The target is a DUF551 domain-containing protein from Pseudomonas: MSGWIDCLKLMPEVNLNAPKYAQRVRVIAGNSRYVGELEYGTNAYAGRADLHWQQSNGRESVWTPTHWQPLPECPR

The starting binder is a nanobody, numbered sequentially rather than by an antibody scheme: EVQLVESGGGQVETGGSLRLSCQASGSLDRFPNMAWFRQRPGKEREFVATIRIIDGKTTYGSSVKGRFTISRDNAKSTVYLQMNSLKPEDTAVYYCYAQGPWGNSWGQGTQVTVSS

Co-folded model of the target and the binder:
């Protein structure tokens, strides 16, 4: 396995009991054409209660991931 | 393309119970998660409960934990919300939600009214 998690099996876990402006998680997302950092979660600033893929600036992602993996830990 | 239809809402007295149902138009295992949200009068839609379909793991909003139970019946393509010890502040429109990799779906909502 490449370390990729299949979105059909498991989506990134988001703490929906966190403050509503902090209900996102940043991950490495990918599909057959793109790889990059995206955030997955709600967006209270945009009035979105549903979980969705977002760019770091809060805009909805322009591409749909099929897989994801956690960000690596910072180097020590 | 997925249709979600909620049912089971109604009026109930404080301390009472209701069971909501959400029928999906296709197999539940197409969705990583199914959930219930609610919108109380004058408030934004808020999280109530979620169930991860692959393993049945559940998570609850802090205001309903211990009183509400989300469950599913894969054979019937249905997700349930058992609501016990209801309070007037639980009065809301309850929405079924399906989280999918190709997009999310919302039901049309079912009204729950809890009287004093």
């Amino acid at each position: 396995m490449s370390g990729w998690i299949d979105c059909l099996k498991l989506m990134p876990e988001v703490n929906l009991n966190a403050p509503k402006y902090a209900q996102r998680v940043r991950v490495i997302a990918g599909n057959s054409r793109y790889v990059g950092e995206l955030e997955y979660g709600t967006n209270a600033y945009a009035g979105r209660a549903d979980l969705h893929w977002q760019q770091s600036n809060g805009r909805e992602s322009v591409w749909t991931p099929t897989h994801w993996q956690p960000l690596p830990e910072c180097p020590r | 393309e997925v249709q979600l239809v909620e049912s089971g809402g109604g009026q109930v007295e404080t301390g009472g119970s209701l069971r909501l149902s959400c029928q999906a138009s296709g197999s539940l295992d197409r969705f990583p998660n199914m959930a219930w949200f609610r919108q109380r009068p004058g408030k934004e839609r808020e999280f109530v409960a979620t169930i991860r379909i692959i393993d049945g793991k559940t998570t609850y909003g802090s205001s309903v934990k211990g009183r509400f139970t989300i469950s599913r019946d894969n054979a019937k393509s249905t997700v349930y919300l058992q609501m016990n010890s209801l309070k007037p502040e639980d009065t809301a429109v309850y929405y079924c939600y399906a989280q999918g990799p190709w997009g999310n779906s919302w039901g049309q909502g079912t009204q729950v009214t809890v009287s004093s």

The site combines a loop stretch of the target from Cys7 to Asn17, a second loop around Asp50 and Leu51, and the strand residue Tyr40. The binder's CDR1 and CDR2 meet the first stretch, CDR3 reaches all three regions, and framework residues flank them. All structures and outcomes here are computed, and none has experimental support. Each variant is compared with the template, meaning the best design so far.

The first variant is Arg52→Phe + Asn104→Thr. In the binder, Arg52 of CDR2 rests on the target's Leu10, and Asn104 of CDR3 hydrogen-bonds to the backbone of the target's Leu51. The predicted bond with the target is weaker than in the template. The variant cannot be placed reliably, so lost charge and a repositioned polar group are equally plausible causes.

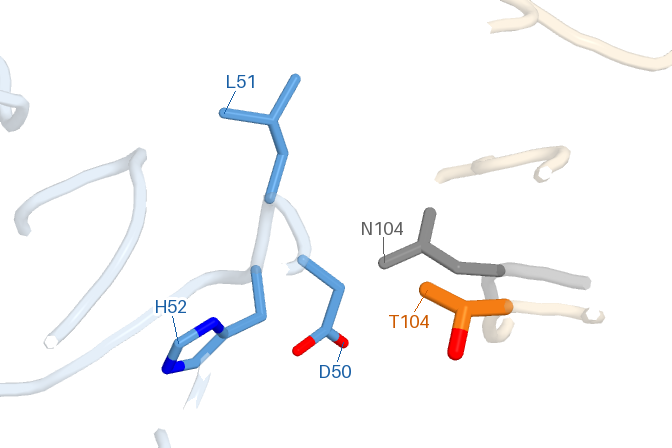
Asn104→Thr beside the target's Asp50, Leu51 and His52, with the old side chain gray, the new one orange and target residues blue. Dashes in these pictures mark polar contacts in a single prediction; the description keeps to bonds found in a majority of the models.

Tyr97→Asp + Gln99→Trp alters CDR3. Tyr97 lies against the target's Asp50 and bonds to its Leu51 backbone, while Gln99 touches the target's Met11 and hydrogen-bonds to its Tyr40. What follows for predicted binding is impairment. No dependable pose emerges; a carboxylate beside Asp50 may be repelled, and the indole may crowd Tyr40.

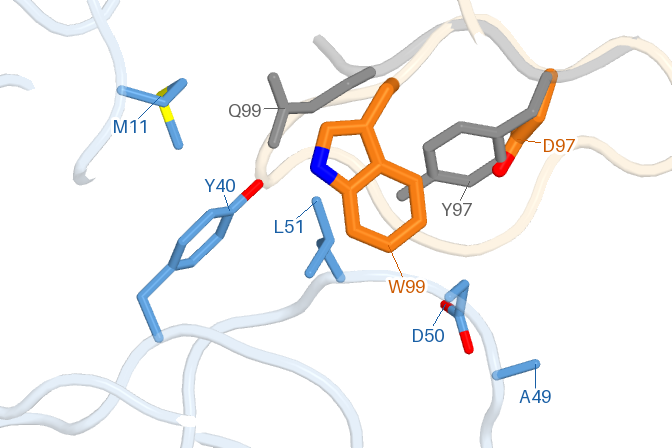
Tyr97→Asp + Gln99→Trp laid onto the earlier pose, near the target's Met11, Tyr40, Asp50 and Leu51.

Tyr97→Trp + Gly100→Arg replaces the same tyrosine, along with a glycine that has no stable target contact. The calculation flags a possible affinity gain, and the variant becomes the template. Trp97 hydrogen-bonds to the target's Asp50 and covers both Asp50 and Leu51, and the binder's Phe37 now meets Asp50 too. The indole's broad face and NH donor probably suit this loop, although Arg100, still without a lasting contact, could contribute indirectly.

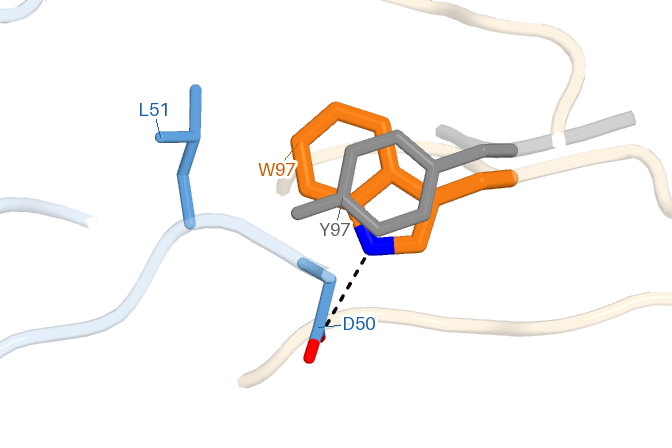
Tyr97→Trp with the target's Asp50 and Leu51.

Pro32→Leu changes the CDR1 residue that sits against the target's Leu8 and Met11. The computed verdict on binding is much worsened, and the binder's placement becomes uncertain. Hydrophobicity alone is apparently insufficient: proline's compact ring and restricted backbone may be what fits here.

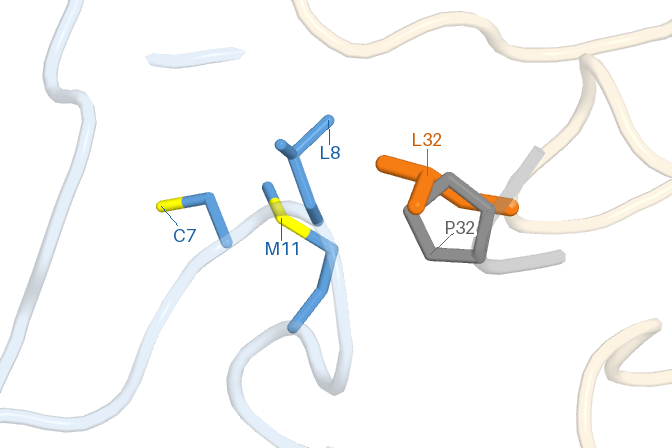
Pro32→Leu near the target's Cys7, Leu8 and Met11.

Arg30→Pro + Arg52→Phe replaces a CDR1 arginine that grazes the target's Leu8 and the CDR2 arginine lying on its Leu10. The change is predicted to hurt binding badly, and yields no trustworthy complex. Phe52 has now appeared in two losing variants, but never alone, and Pro30 could itself distort CDR1.

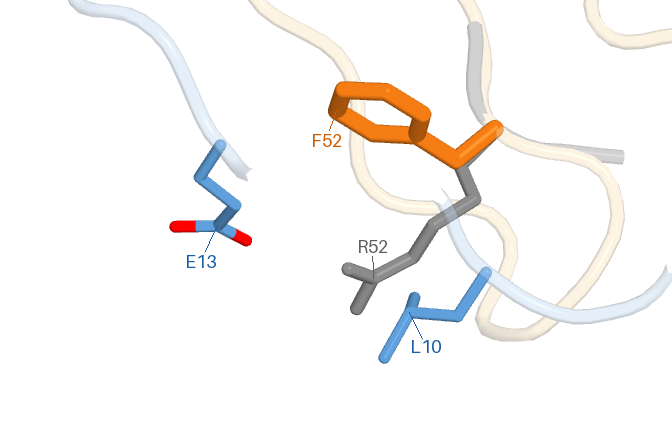
Arg52→Phe laid onto the earlier pose, with the target's Leu10 and Glu13.

Ile53→Lys swaps a CDR2 residue with no consistent target contact. On the modelled evidence this is a gain for binding, and it is carried forward. Lys53 hydrogen-bonds to the backbone of the target's Leu8, and the neighboring binder residue Ile54 settles onto the target's Leu10. A long, flexible donor can presumably reach a carbonyl that isoleucine has no means of bonding.

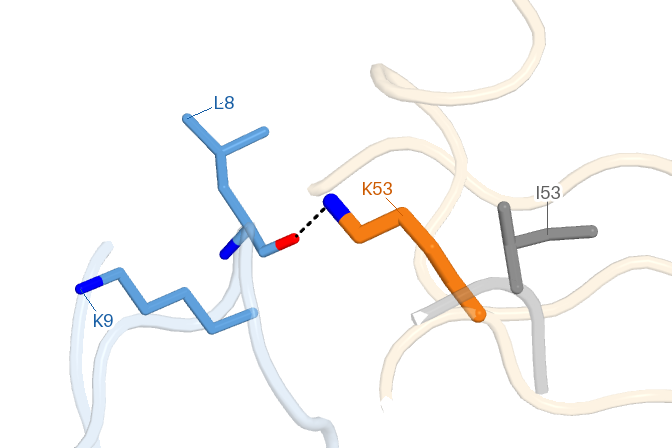
Ile53→Lys beside the target's Leu8 and Lys9.

Arg52→Thr removes a side chain that, in the present template, both lies on the target's Leu10 and forms a salt bridge with its Glu13. The predicted bond is far weaker than in the template. Thr52 keeps no steady hold on the target. Arginine probably does two jobs, its aliphatic stem covering the leucine while its charged tip pairs with the glutamate.

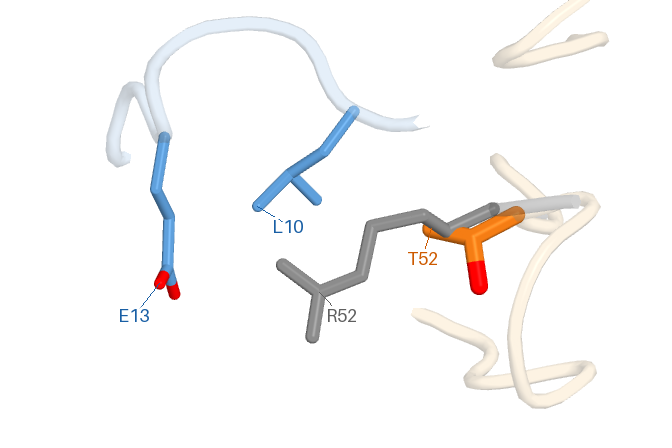
Arg52→Thr with the target's Leu10 and Glu13.

With Pro32→Asp, the binder is changed again where it meets the target's Leu8 and Met11. Severe impairment of binding is predicted, with no reliable pose. A charge is likely unwelcome on this nonpolar patch, although the leucine result suggests that losing proline's shape is costly in itself.

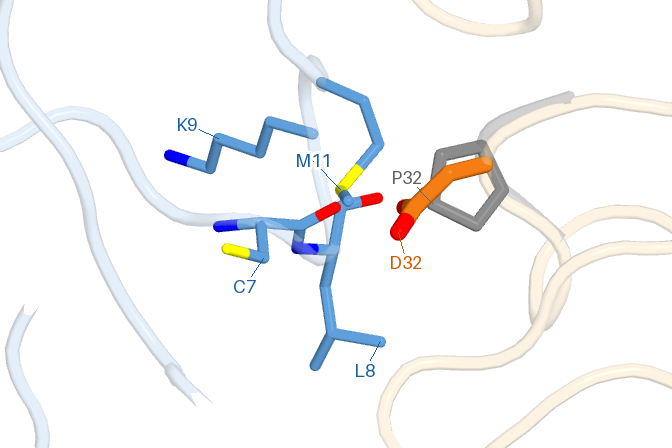
Pro32→Asp laid onto the earlier pose, near the target's Cys7, Leu8, Lys9 and Met11.

Asn104→Gln lengthens an amide that now hydrogen-bonds to the target's Asp50 as well as its Leu51 backbone. The model flags a possible large loss of affinity. Gln104 only brushes the target's Arg48, Asp50, Leu51 and His52. Since the functional group is unchanged, the extra methylene most likely carries it out of bonding position.

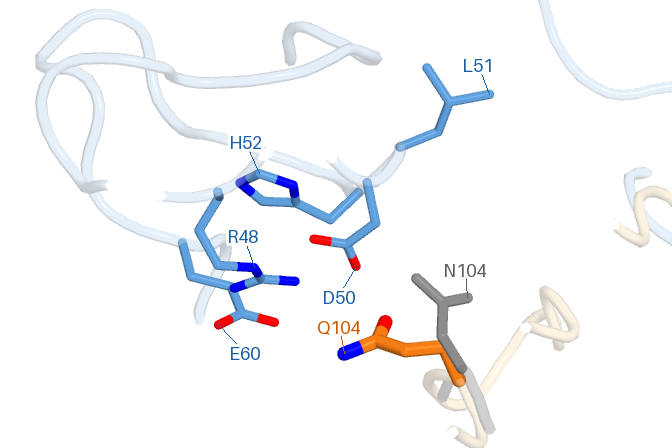
Asn104→Gln among the target's Arg48, Asp50, Leu51 and His52.

Ile54→Asn replaces a CDR2 side chain nestled against the target's Lys9 and Leu10. Predicted binding is worsened. Asn54 makes only glancing contact with those residues, which suggests that the leucine and the lysine's hydrocarbon stem prefer a nonpolar partner.

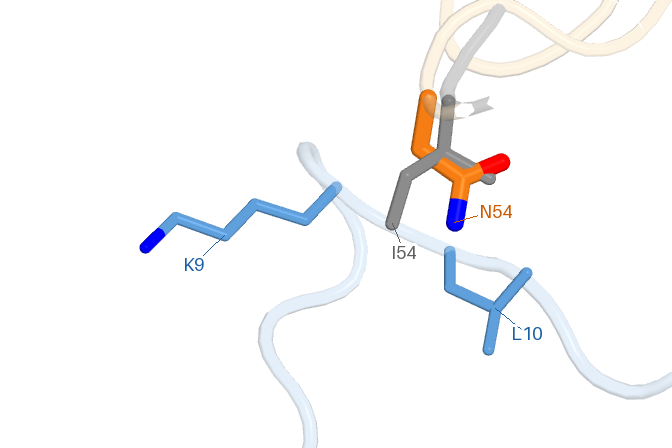
Ile54→Asn with the target's Lys9 and Leu10.

Arg30→Glu reverses the charge of the CDR1 residue that skims the target's Leu8. The change helps predicted binding and enters the template. Glu30 is just as peripheral, but elsewhere the binder's Asn33 gains a hydrogen bond to the target's Tyr40, and its Gln99 gains one to the target's Leu51 backbone. The effect seems indirect, and the contacts of Glu30 do not explain it.

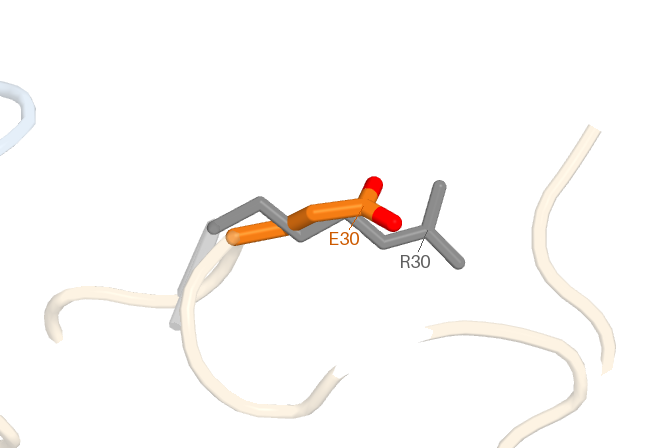
Arg30→Glu, with no target residue close enough to be drawn.

Pro101→Val + Trp102→Ser alters the middle of CDR3, where Pro101 contacts the target's Cys7 and Leu8, and Trp102 also leans on Leu8. The computation reads this as a gain for binding, and both swaps are kept. Val101 retains the proline's partners and adds the target's Thr66, whereas Ser102 just reaches the target's Thr64. Valine may fill this patch better, or shedding the bulky indole may let the loop settle; the pair does not separate these explanations.

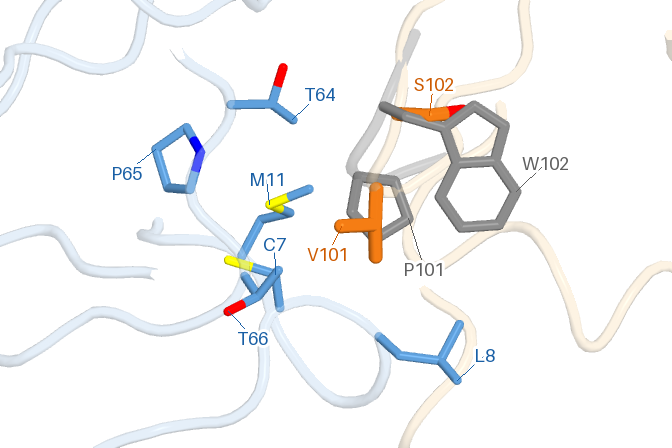
Pro101→Val + Trp102→Ser near the target's Cys7, Leu8, Thr64 and Thr66.

Gln99→Ile removes an amide that touches the target's Met11 and Tyr40 and hydrogen-bonds to both Tyr40 and the Leu51 backbone. The modelled bond is much weaker than in the template. Ile99 keeps only nonpolar contact with Tyr40, and the binder's Asn33 also loses its bond to that tyrosine. Glutamine appears to organize a polar network that a hydrocarbon cannot sustain.

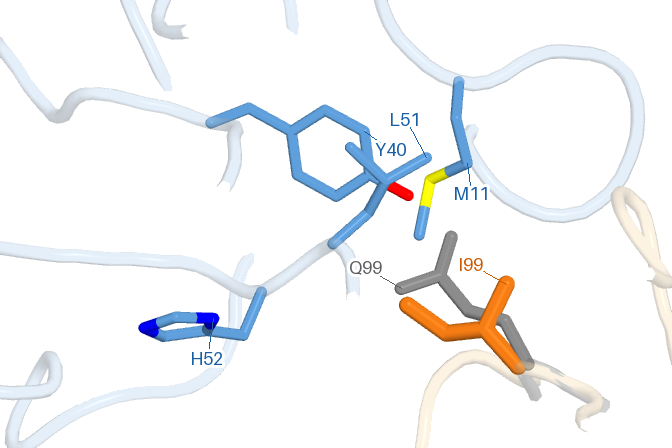
Gln99→Ile with the target's Met11, Tyr40 and Leu51.

In Arg52→Glu + Val101→Arg, the binder gives up the arginine that engages the target's Leu10 and Glu13, and the valine lying on its Cys7, Leu8 and Thr66. The expected consequence is heavy impairment of binding, and no credible pose is found. Either swap could be responsible: Glu52 would face a like charge, and Arg101 would bring bulk and charge to a largely nonpolar patch.

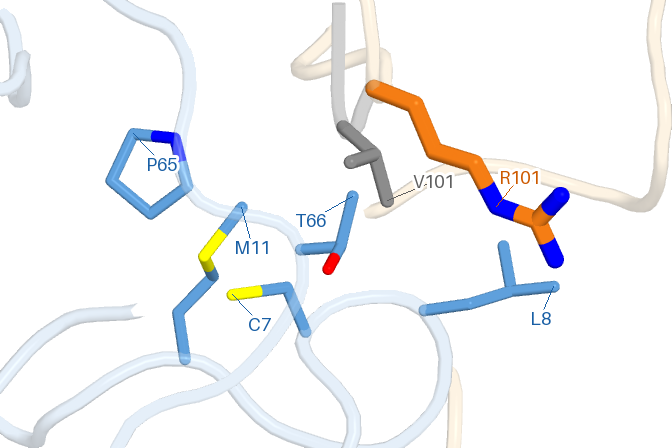
Val101→Arg laid onto the earlier pose, near the target's Cys7, Leu8, Met11 and Thr66.

Arg100→Val + Ser102→Asp changes CDR3 residues in faint contact with the target's Met11 and Thr64, respectively. The prediction flags a possible affinity loss. Val100 has no persistent contact, Asp102 remains marginal at Thr64, and the binder's Gln99 loses its bond to the target's Leu51 backbone. A shift in the loop is plausible, but cannot be assigned to either swap.

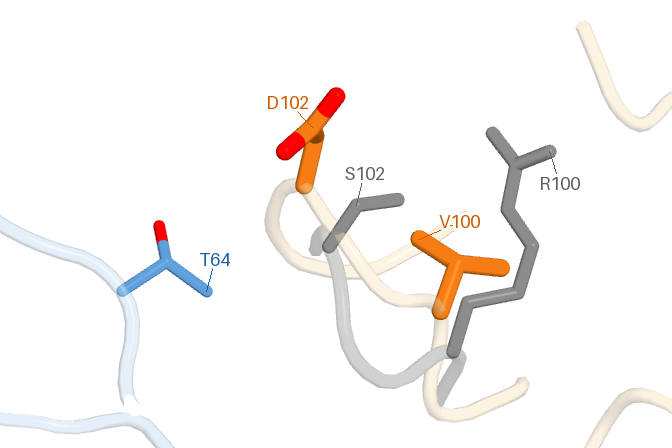
Arg100→Val + Ser102→Asp with the target's Thr64.

Thr50→Leu + Ser102→Asn replaces a CDR2 threonine that grazes the target's Leu16 and the serine near its Thr64. Computed binding is about steady, and the template is retained. Leu50 lightly touches the target's Leu16 and Leu51, while Asn102 stays at the fringe of Thr64. Neither seems to make or break a substantial contact.

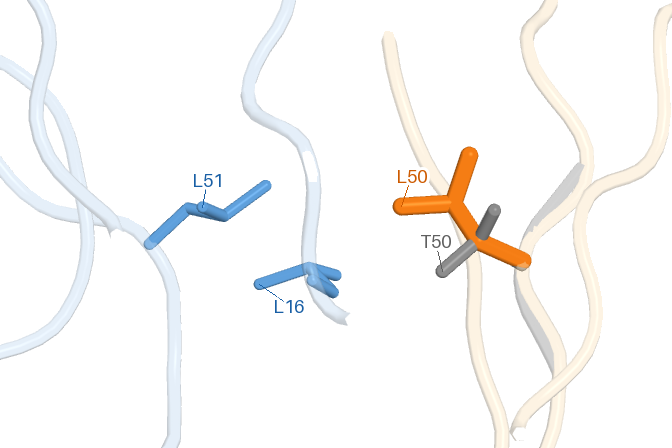
Thr50→Leu with the target's Leu16 and Leu51.

Pro32→Lys + Asn33→Tyr replaces the proline on the target's Leu8 and Met11 together with the asparagine bonded to its Tyr40. The change is predicted to hurt binding greatly, and the complex cannot be modelled with confidence. This agrees with the other replacements of Pro32, so the cost of Tyr33 itself remains unknown.

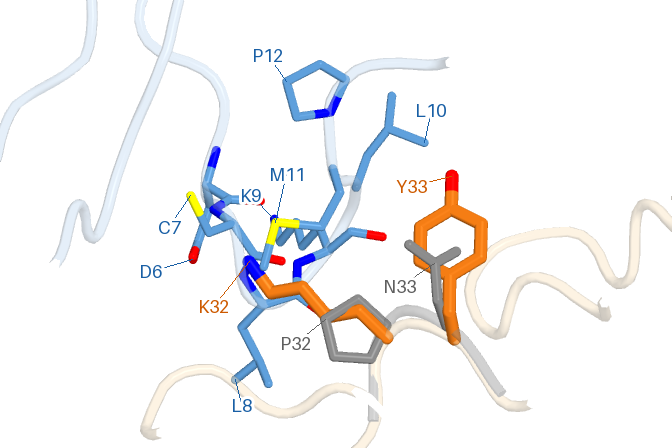
Pro32→Lys + Asn33→Tyr laid onto the earlier pose, along the target's Asp6 to Pro12.

The best design overall carries Arg30→Glu + Ile53→Lys + Tyr97→Trp + Gly100→Arg + Pro101→Val + Trp102→Ser. Its interface is modelled with confidence, and its predicted binding is far better than that of the starting nanobody.

Its sequence is: EVQLVESGGGQVETGGSLRLSCQASGSLDEFPNMAWFRQRPGKEREFVATIRKIDGKTTYGSSVKGRFTISRDNAKSTVYLQMNSLKPEDTAVYYCWAQRVSGNSWGQGTQVTVSS

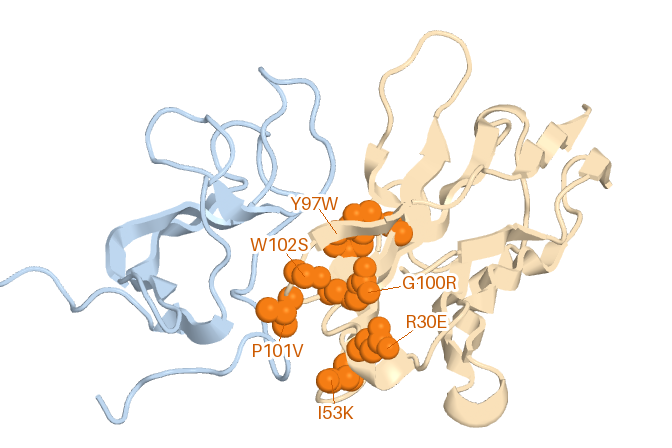
The final complex, with the target pale blue, the binder pale orange and side chains that differ from the start as orange spheres.

The predictions favor a binder that covers the target's nonpolar loop residues closely while bonding to the polar groups around them. On the first stretch, this means compact Pro32 against the target's Leu8 and Met11, nonpolar Ile54 against its Lys9 and Leu10, and long, positive side chains: Arg52 and Lys57 for the target's Glu13, and Lys53 for its Leu8 backbone. Val101, introduced together with Ser102, covers the target's Cys7, Leu8 and Thr66.

Around the target's Tyr40, Asp50 and Leu51, the models favor well-placed amides, especially the binder's Gln99 and Asn104, with Asn33 in support and Trp97 offering an aromatic face and a donor. Framework contacts, from Phe37 and Trp106 to the target's Asp50, Phe47 to its Leu16, and Tyr60 and Ser62 to its Asn17, complete the interface but remain untested. At the binder's periphery, glutamate is favored over arginine at position 30, and positions 50 and 102 appear to allow some variation. The predictions argue against replacing Pro32 or Arg52, making position 54 polar or position 99 nonpolar, and lengthening Asn104. Less certainly, they also disfavor acidic side chains facing the target's Glu13 or Asp50.